The target is the thiamine biosynthesis protein ThiS.

Target sequence: MLTDMTLQINGQTRSFPEPVPSTLDQVLLELGMKADRIAVERNGEIVPRTQWSETAVQSGDRLEVVHFVGGGSSASS

Starting nanobody, numbered sequentially along the chain: QVQLQESGGGLVQAGGSLRLSCAASGSISDEQLMTWYRQAPGKQREWVATMYDEDELFYASSVEGRFTLSRDNAKNTVYLQMNSLKPEDTAVYYCNLHQGRRAYWGQGTQVTVSS

Modelled complex:
Amino acid sequence: MLTDMTLQINGQTRSFPEPVPSTLDQVLLELGMKADRIAVERNGEIVPRTQWSETAVQSGDRLEVVHFVGGGSSASS
Amino acid sequence: QVQLQESGGGLVQAGGSLRLSCAASGSISDEQLMTWYRQAPGKQREWVATMYDEDELFYASSVEGRFTLSRDNAKNTVYLQMNSLKPEDTAVYYCNLHQGRRAYWGQGTQVTVSS
């Protein structure tokens, strides 16, 4: 049994081994996600990008990572 | 301080459209994050859409393709155009503004979609 942290990300459970991420920016880094052109919702609330490094995550947290859509439609702008 | 005023809610038939407005007044800065949330009776509040910048828009998957954000900078107002409405879109819609290290909320506007 590992002391992994588990998060629900985009509806899927993801385990993070030691050293476990402690903040949103660390989680995104572990996922290989670039900060630009994404938004992050934590437990039902959008977390501003400027607050990601200050936002603690805990095992059982639910994250939704959303990519930029461009101009408010599915069409390219 | 910033005040937010939602408007444009109401009763509409399924398949119909509404446009919500969120007007901001007070000490408005250039760096804003405007978000719409909604909450149906007995459910947790749910994220709907976010505008980081005039050209950087994000939508929840449940509304993508049906809802559209836009902005009138002269009026400090963000709009949520809601098309192809479904009964499950029924909720109180709240706008939220992050500016600096502060967050501001409107009082909400009711949207009811009848089948």

All structures and binding effects described here are computed predictions; none has been measured.

## Round 1

L33W enlarges a CDR1 leucine that rests against target Pro48. The mutation is predicted to impair binding severely and is dropped. No reliable pose emerges, perhaps because the indole is too bulky for this spot.

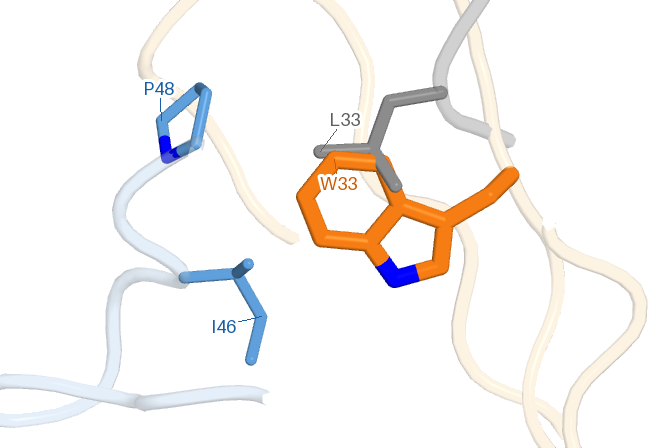
Binder mutation L33W beside target Ile46 and Pro48, with the old side chain gray, the new one orange and target residues blue. Here and below, any dashes link polar atoms that lie close in one sampled model; a bond that most other predictions lack is treated as absent in the text.

## Round 2

T50I replaces a CDR2 threonine that only grazes target Ile46. The calculation favors it, and the variant becomes the parent sequence. Binder Ile50 now packs against Ile46, and this nonpolar pairing probably outweighs the contacts that binder Leu57 and Tyr59 lose with target Val69.

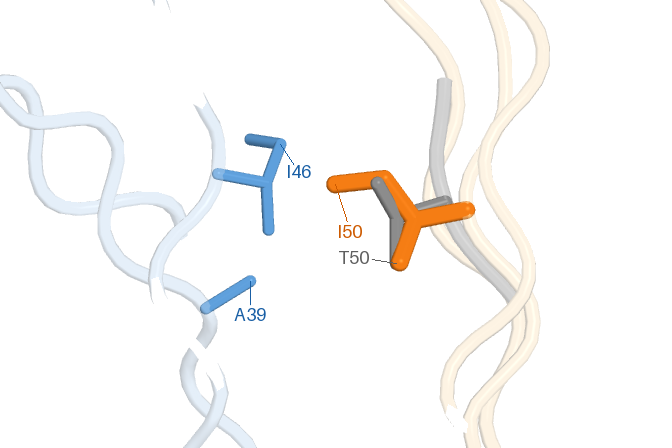
Binder mutation T50I with target Ala39 and Ile46.

## Round 3

I50R, L57K and F58I alter CDR2. Binder Ile50 contacts target Ile46, Leu57 brushes target Phe68, and Phe58 lies across target Arg37, Ile38, Ala39, Val66, His67 and Phe68. The variant is far inferior by the score and is discarded. It has no dependable pose; adding charges to a largely nonpolar patch and removing the ring could both contribute.

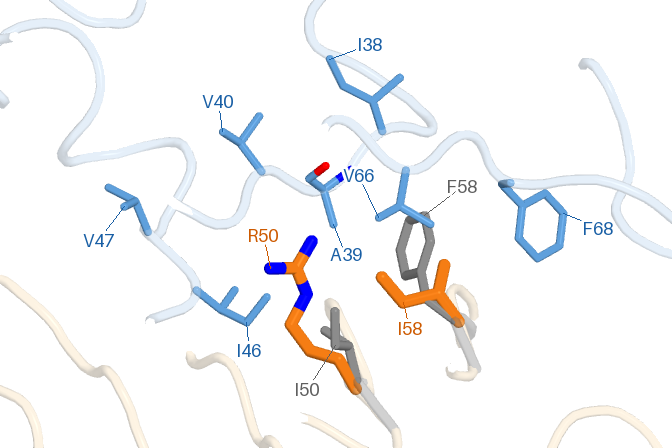
F58I and I50R laid onto the parent's pose, near target Ala39, Ile46, Val66 and Phe68.

## Round 4

D53G, E56W and Y59I come together. Binder Glu56 forms a salt bridge with target Arg49 and a hydrogen bond to the target Arg37 backbone, while Asp53 and Tyr59 make no steady contact. The set is predicted to be deleterious, so the parent sequence stays. Trp56 packs on Arg37, but the polar links disappear, as does packing of binder Tyr52 on Arg49 and Phe58 on Arg37. No single mutation can be blamed.

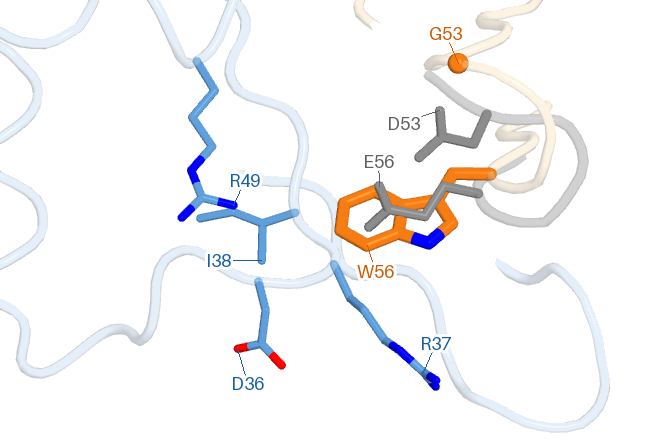
E56W and D53G with target Asp36, Arg37, Ile38 and Arg49.

## Round 5

E56W, L57F and H98M change the binder residues that bond to target Arg37 and Arg49, skim Phe68 and pack on Pro48, respectively. The calculation strongly disfavors the combination, which is not kept. Without a trustworthy pose, contacts cannot explain why.

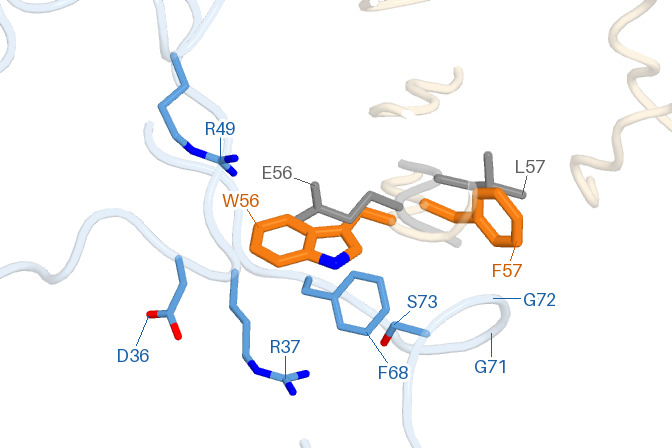
E56W and L57F near target Arg37, Arg49 and Phe68.

## Round 6

E56D shortens the binder's partner for target Arg49, L57G removes a side chain just reaching target Phe68, and F58Y adds a hydroxyl to the ring covering target Ala39 and Val66. Together they are predicted to impair binding greatly and are rejected. The pose is uncertain; a looser backbone or a poorly accommodated hydroxyl might be responsible.

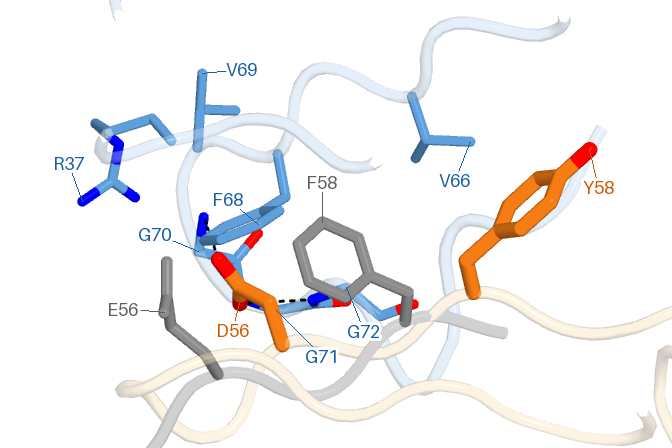
F58Y and E56D near target Arg37, Val66 and Phe68.

## Round 7

Y52S removes a ring that packs on target Arg49 and hydrogen-bonds to its backbone. D55G and G100T change residues in marginal contact with target Phe68 and Gln51. The result is inferior by the score, leaving the parent sequence unchanged. None of the new residues holds a steady contact. Binder Glu54 takes over the Arg49 salt bridge as Glu56 turns to target Arg37, which apparently does not make up for the losses.

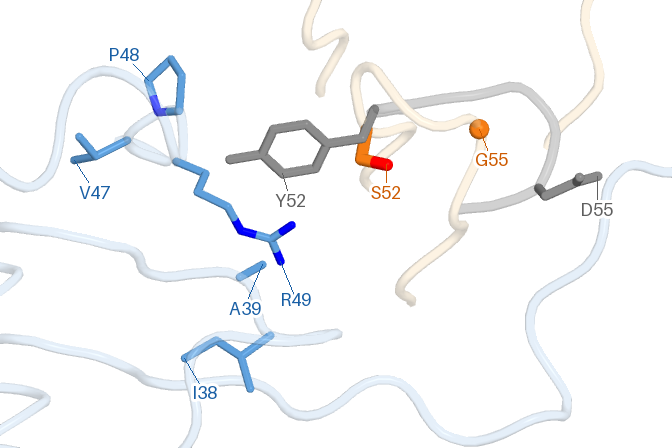
Y52S and D55G with target Ala39, Val47, Pro48 and Arg49.

## Round 8

E31T and M51D change binder residues with no steady target contact, and E56W again replaces the glutamate bonded to target Arg37 and Arg49. This set is predicted to improve binding, and all of it enters the parent sequence. Trp56 packs on both arginines and target Ile38, plausibly because an indole suits their long side chains and flat charged groups. Binder Tyr52 gives up its bond to the Arg49 backbone but gains target Ala39 and the Val40 backbone. Thr31 and Asp51 stay off the target, yet the contrast with round 4 suggests that the accompanying mutations matter.

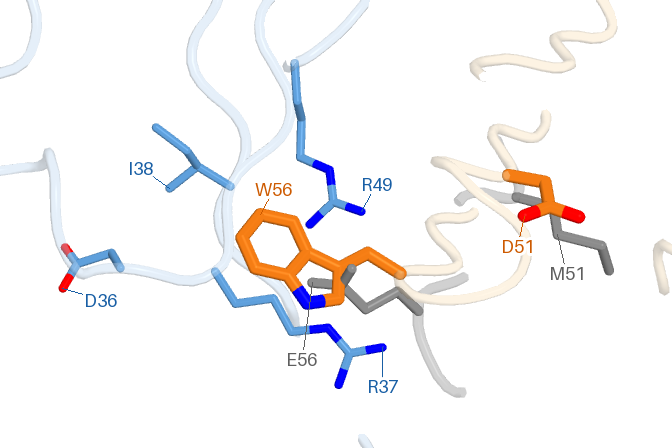
E56W and M51D with target Asp36, Arg37, Ile38 and Arg49.

## Round 9

D53G removes an aspartate now salt-bridged to target Arg49, Y59I changes a residue with no steady contact, and R101N removes a CDR3 salt bridge to target Glu54. The combination is predicted to be neutral and is not carried forward. Asn101 grazes target Gln51. Binder Asp55 also leaves Arg49, but binder Glu54 pairs with it, possibly compensating.

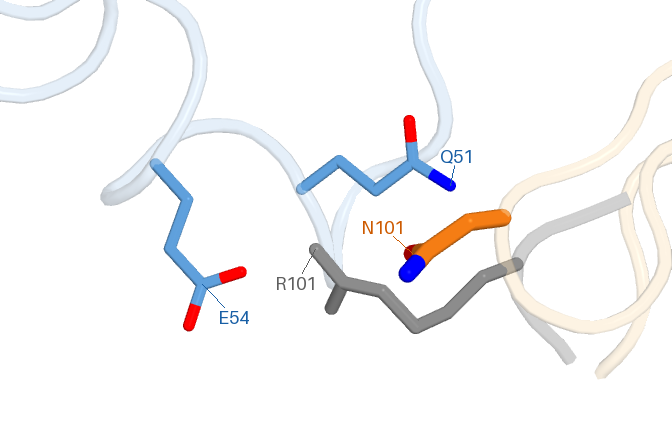
R101N with target Gln51 and Glu54.

## Round 10

Y52M, F58I and G100N follow. Binder Tyr52 packs on target Ala39 and Ile46 through Arg49 and bonds to the Val40 and Val47 backbones; Phe58 covers the patch around target Val66, and Gly100 skims target Gln51. The calculation heavily disfavors this variant, and it is dropped. Met52 keeps only Ala39 and Arg49, Ile58 scarcely reaches Ala39, and Asn100 has no steady partner. The aliphatic replacements seem unable to cover what the rings did.

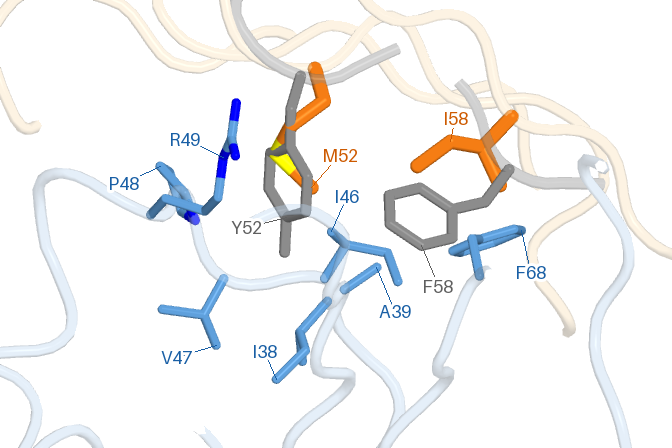
Y52M and F58I with target Ala39, Ile46, Arg49 and Phe68.

## Round 11

L33Y changes the binder leucine on target Ile46 and Pro48, while D53Q and R101H replace the salt-bridge partners of target Arg49 and Glu54. A large predicted impairment of binding rules the variant out. No reliable pose is found. A ring at position 33 may crowd the interface, as suspected in round 1, though it is not isolated here.

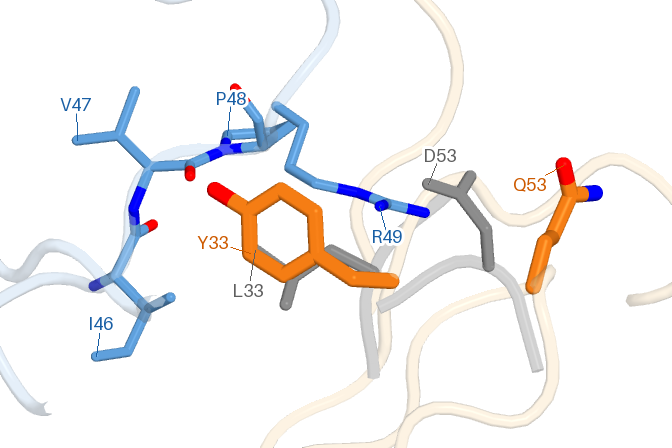
L33Y and D53Q laid onto the parent's pose, beside target Ile46, Val47, Pro48 and Arg49.

## Round 12

D53G and R101N again remove salt bridges to target Arg49 and Glu54, now with L57V, at a leucine lightly touching target Arg37 and Phe68. The set is predicted to be beneficial and becomes the parent sequence. The new residues make only glancing contacts, but binder Trp47 gains a hydrogen bond to target Glu64, and the binder Tyr52 backbone gains one to Arg49. The benefit may be indirect; compared with round 9, this variant both carries Val57 and keeps Tyr59.

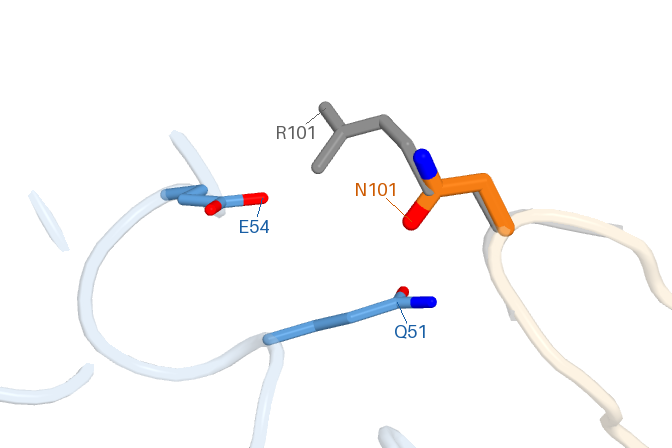
R101N beside target Gln51 and Glu54.

## Round 13

I50M, F58Y and N101Y alter the binder residues that pack on target Ile46, cover the Val66 patch and graze Gln51, respectively. By the score the variant is much inferior, and it is set aside. Met50 adds target Ala39 and Phe68, and Tyr101 bonds to target Glu54. However, Tyr58 contacts only target Phe68 and Gly72, and binder Trp47 and Tyr52 lose hydrogen bonds. These losses probably outweigh the additions.

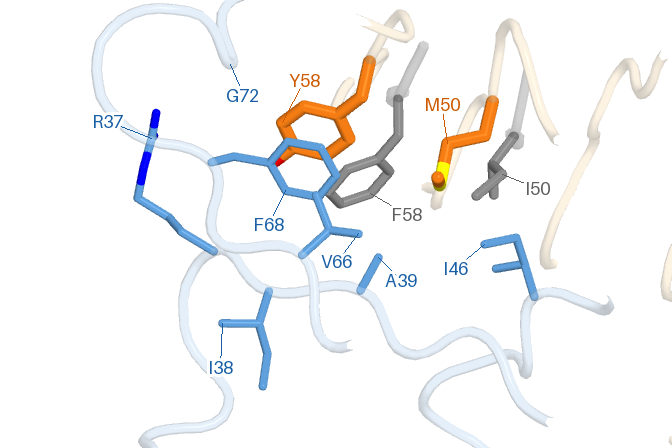
F58Y and I50M with target Ala39, Ile46, Val66, Phe68 and Gly72.

## Round 14

Y52A alone removes the ring that spans target Ala39 and Ile46 through Arg49 and bonds to the Val40 and Val47 backbones. It is predicted to be highly deleterious and is not retained. Ala52 merely brushes Arg49. Together with the serine and methionine variants, this suggests that the site needs tyrosine's broad packing and hydrogen bonding.

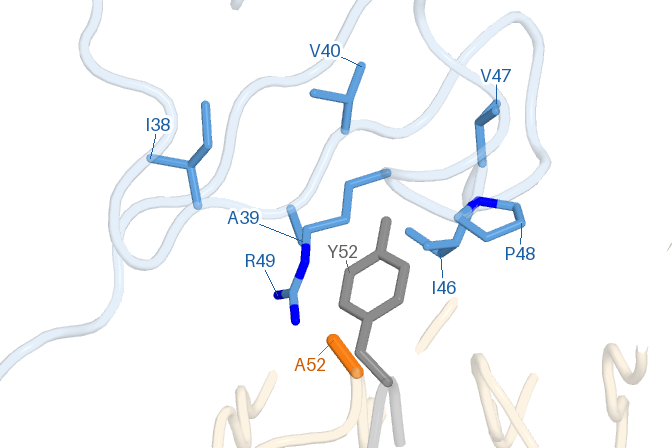
Y52A with target Ala39, Val40, Ile46, Val47, Pro48 and Arg49.

## Round 15

F58V alone shrinks the binder side chain lying over target Arg37 to Ala39 and Val66 to Phe68. The calculation strongly disfavors it, and Phe58 stays. No credible pose remains, probably because valine is too small to bridge these two target segments.

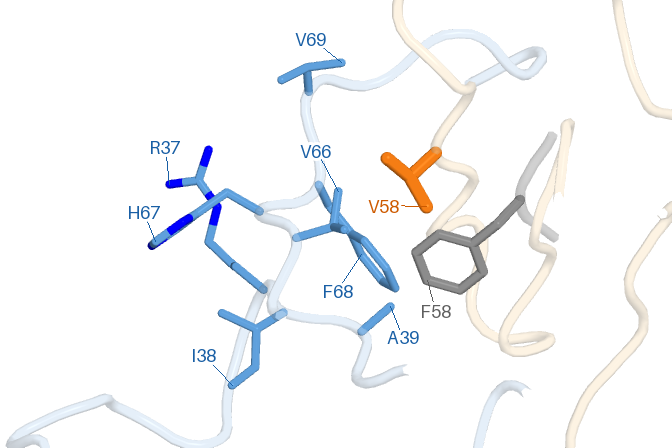
F58V with target Arg37, Ile38, Ala39, Val66, His67 and Phe68.

## Round 16

L33V shortens the leucine on target Ile46 and Pro48, D55Q changes a residue whose backbone bonds to target Arg37, and W56D replaces the indole on target Arg37 and Arg49. The mutations are predicted to impair binding sharply and are discarded. With the pose unresolved, lost packing is only a possible explanation.

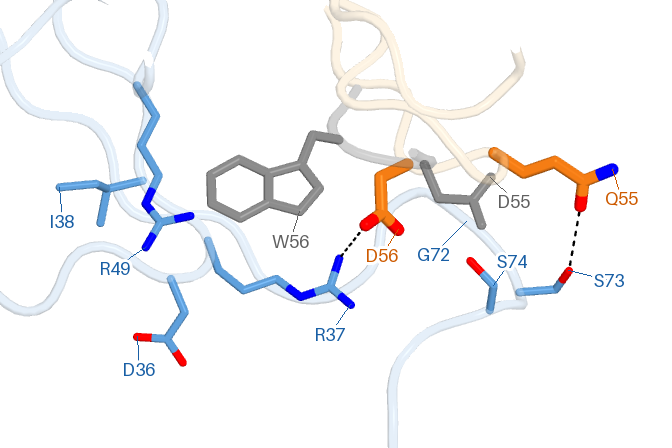
W56D and D55Q near target Asp36, Arg37, Ile38 and Arg49.

## Round 17

T35H and V57I enlarge binder residues that just reach target Ile46 and Phe68, while W56Q removes the ring against target Arg37 and Arg49. The variant is far inferior by the score, so the parent sequence stands. There is no dependable pose to distinguish crowding from loss of the indole.

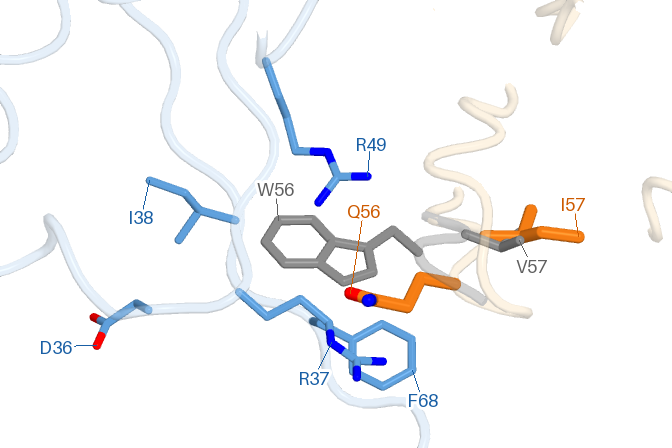
W56Q and V57I laid onto the parent's pose, near target Arg37, Arg49 and Phe68.

## Round 18

G53Y, F58Y and H98F change the binder residues that skim target Arg49, cover the Val66 patch and pack on Pro48, respectively. The set is predicted to be strongly deleterious and is dropped. Tyr58 bonds to target Arg49 and the Ile38 backbone but leaves Val66 and His67. Phe98 adds target Gln51, and Tyr53 finds no steady partner. The pose shifts and binder Tyr37, Trp47 and Tyr52 lose contacts, which may cost more than the new bonds supply.

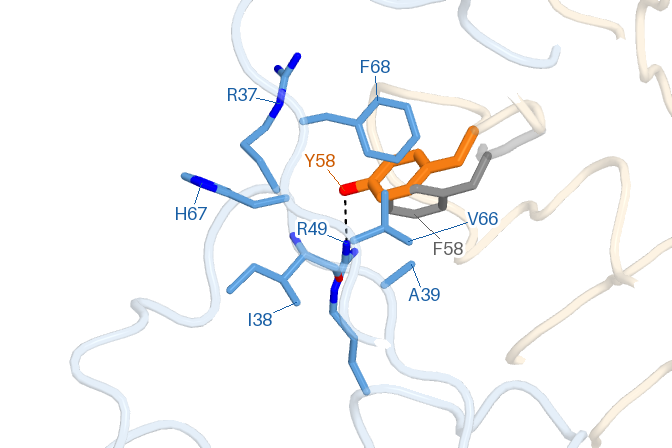
F58Y with target Arg37, Ile38, Ala39, Arg49, Val66, His67 and Phe68.

## The resulting design

The best design comes from round 12 and carries E31T, T50I, M51D, D53G, E56W, L57V and R101N. It is far superior to the start by the score, with moderate confidence in its predicted interface.

Final sequence: QVQLQESGGGLVQAGGSLRLSCAASGSISDTQLMTWYRQAPGKQREWVAIDYGEDWVFYASSVEGRFTLSRDNAKNTVYLQMNSLKPEDTAVYYCNLHQGNRAYWGQGTQVTVSS

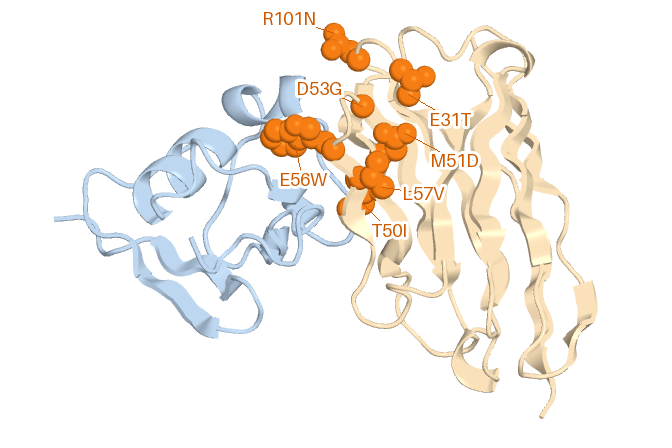
The final complex, with the target pale blue, the binder pale orange and side chains that differ from the start as orange spheres.

## What the predictions favor

The predictions favor two aromatic anchors in CDR2: Tyr52, packing along target Ile46 to Arg49 and bonding to the target backbone, and Phe58, bridging target Arg37 to Ala39 and Val66 to Phe68. Around target Ile46 and Pro48, they favor medium-sized nonpolar side chains, binder Ile50 and Leu33, with His98 alongside. Binder Trp56 suits target Arg37 and Arg49 in the final context, with binder Glu54 supplying a countercharge.

The framework contacts were never tested directly by mutation: binder Tyr37 and Arg45 meet target Glu45, and Trp47 meets target Ile46, Glu64 and Val66. The salt bridges from binder positions 53 and 101 appear dispensable.

The predictions argue against shrinking either anchor or placing a large ring at binder position 33. Every variant with Tyr58, or with Trp56 replaced, also fares much worse in the calculation, although always alongside other mutations.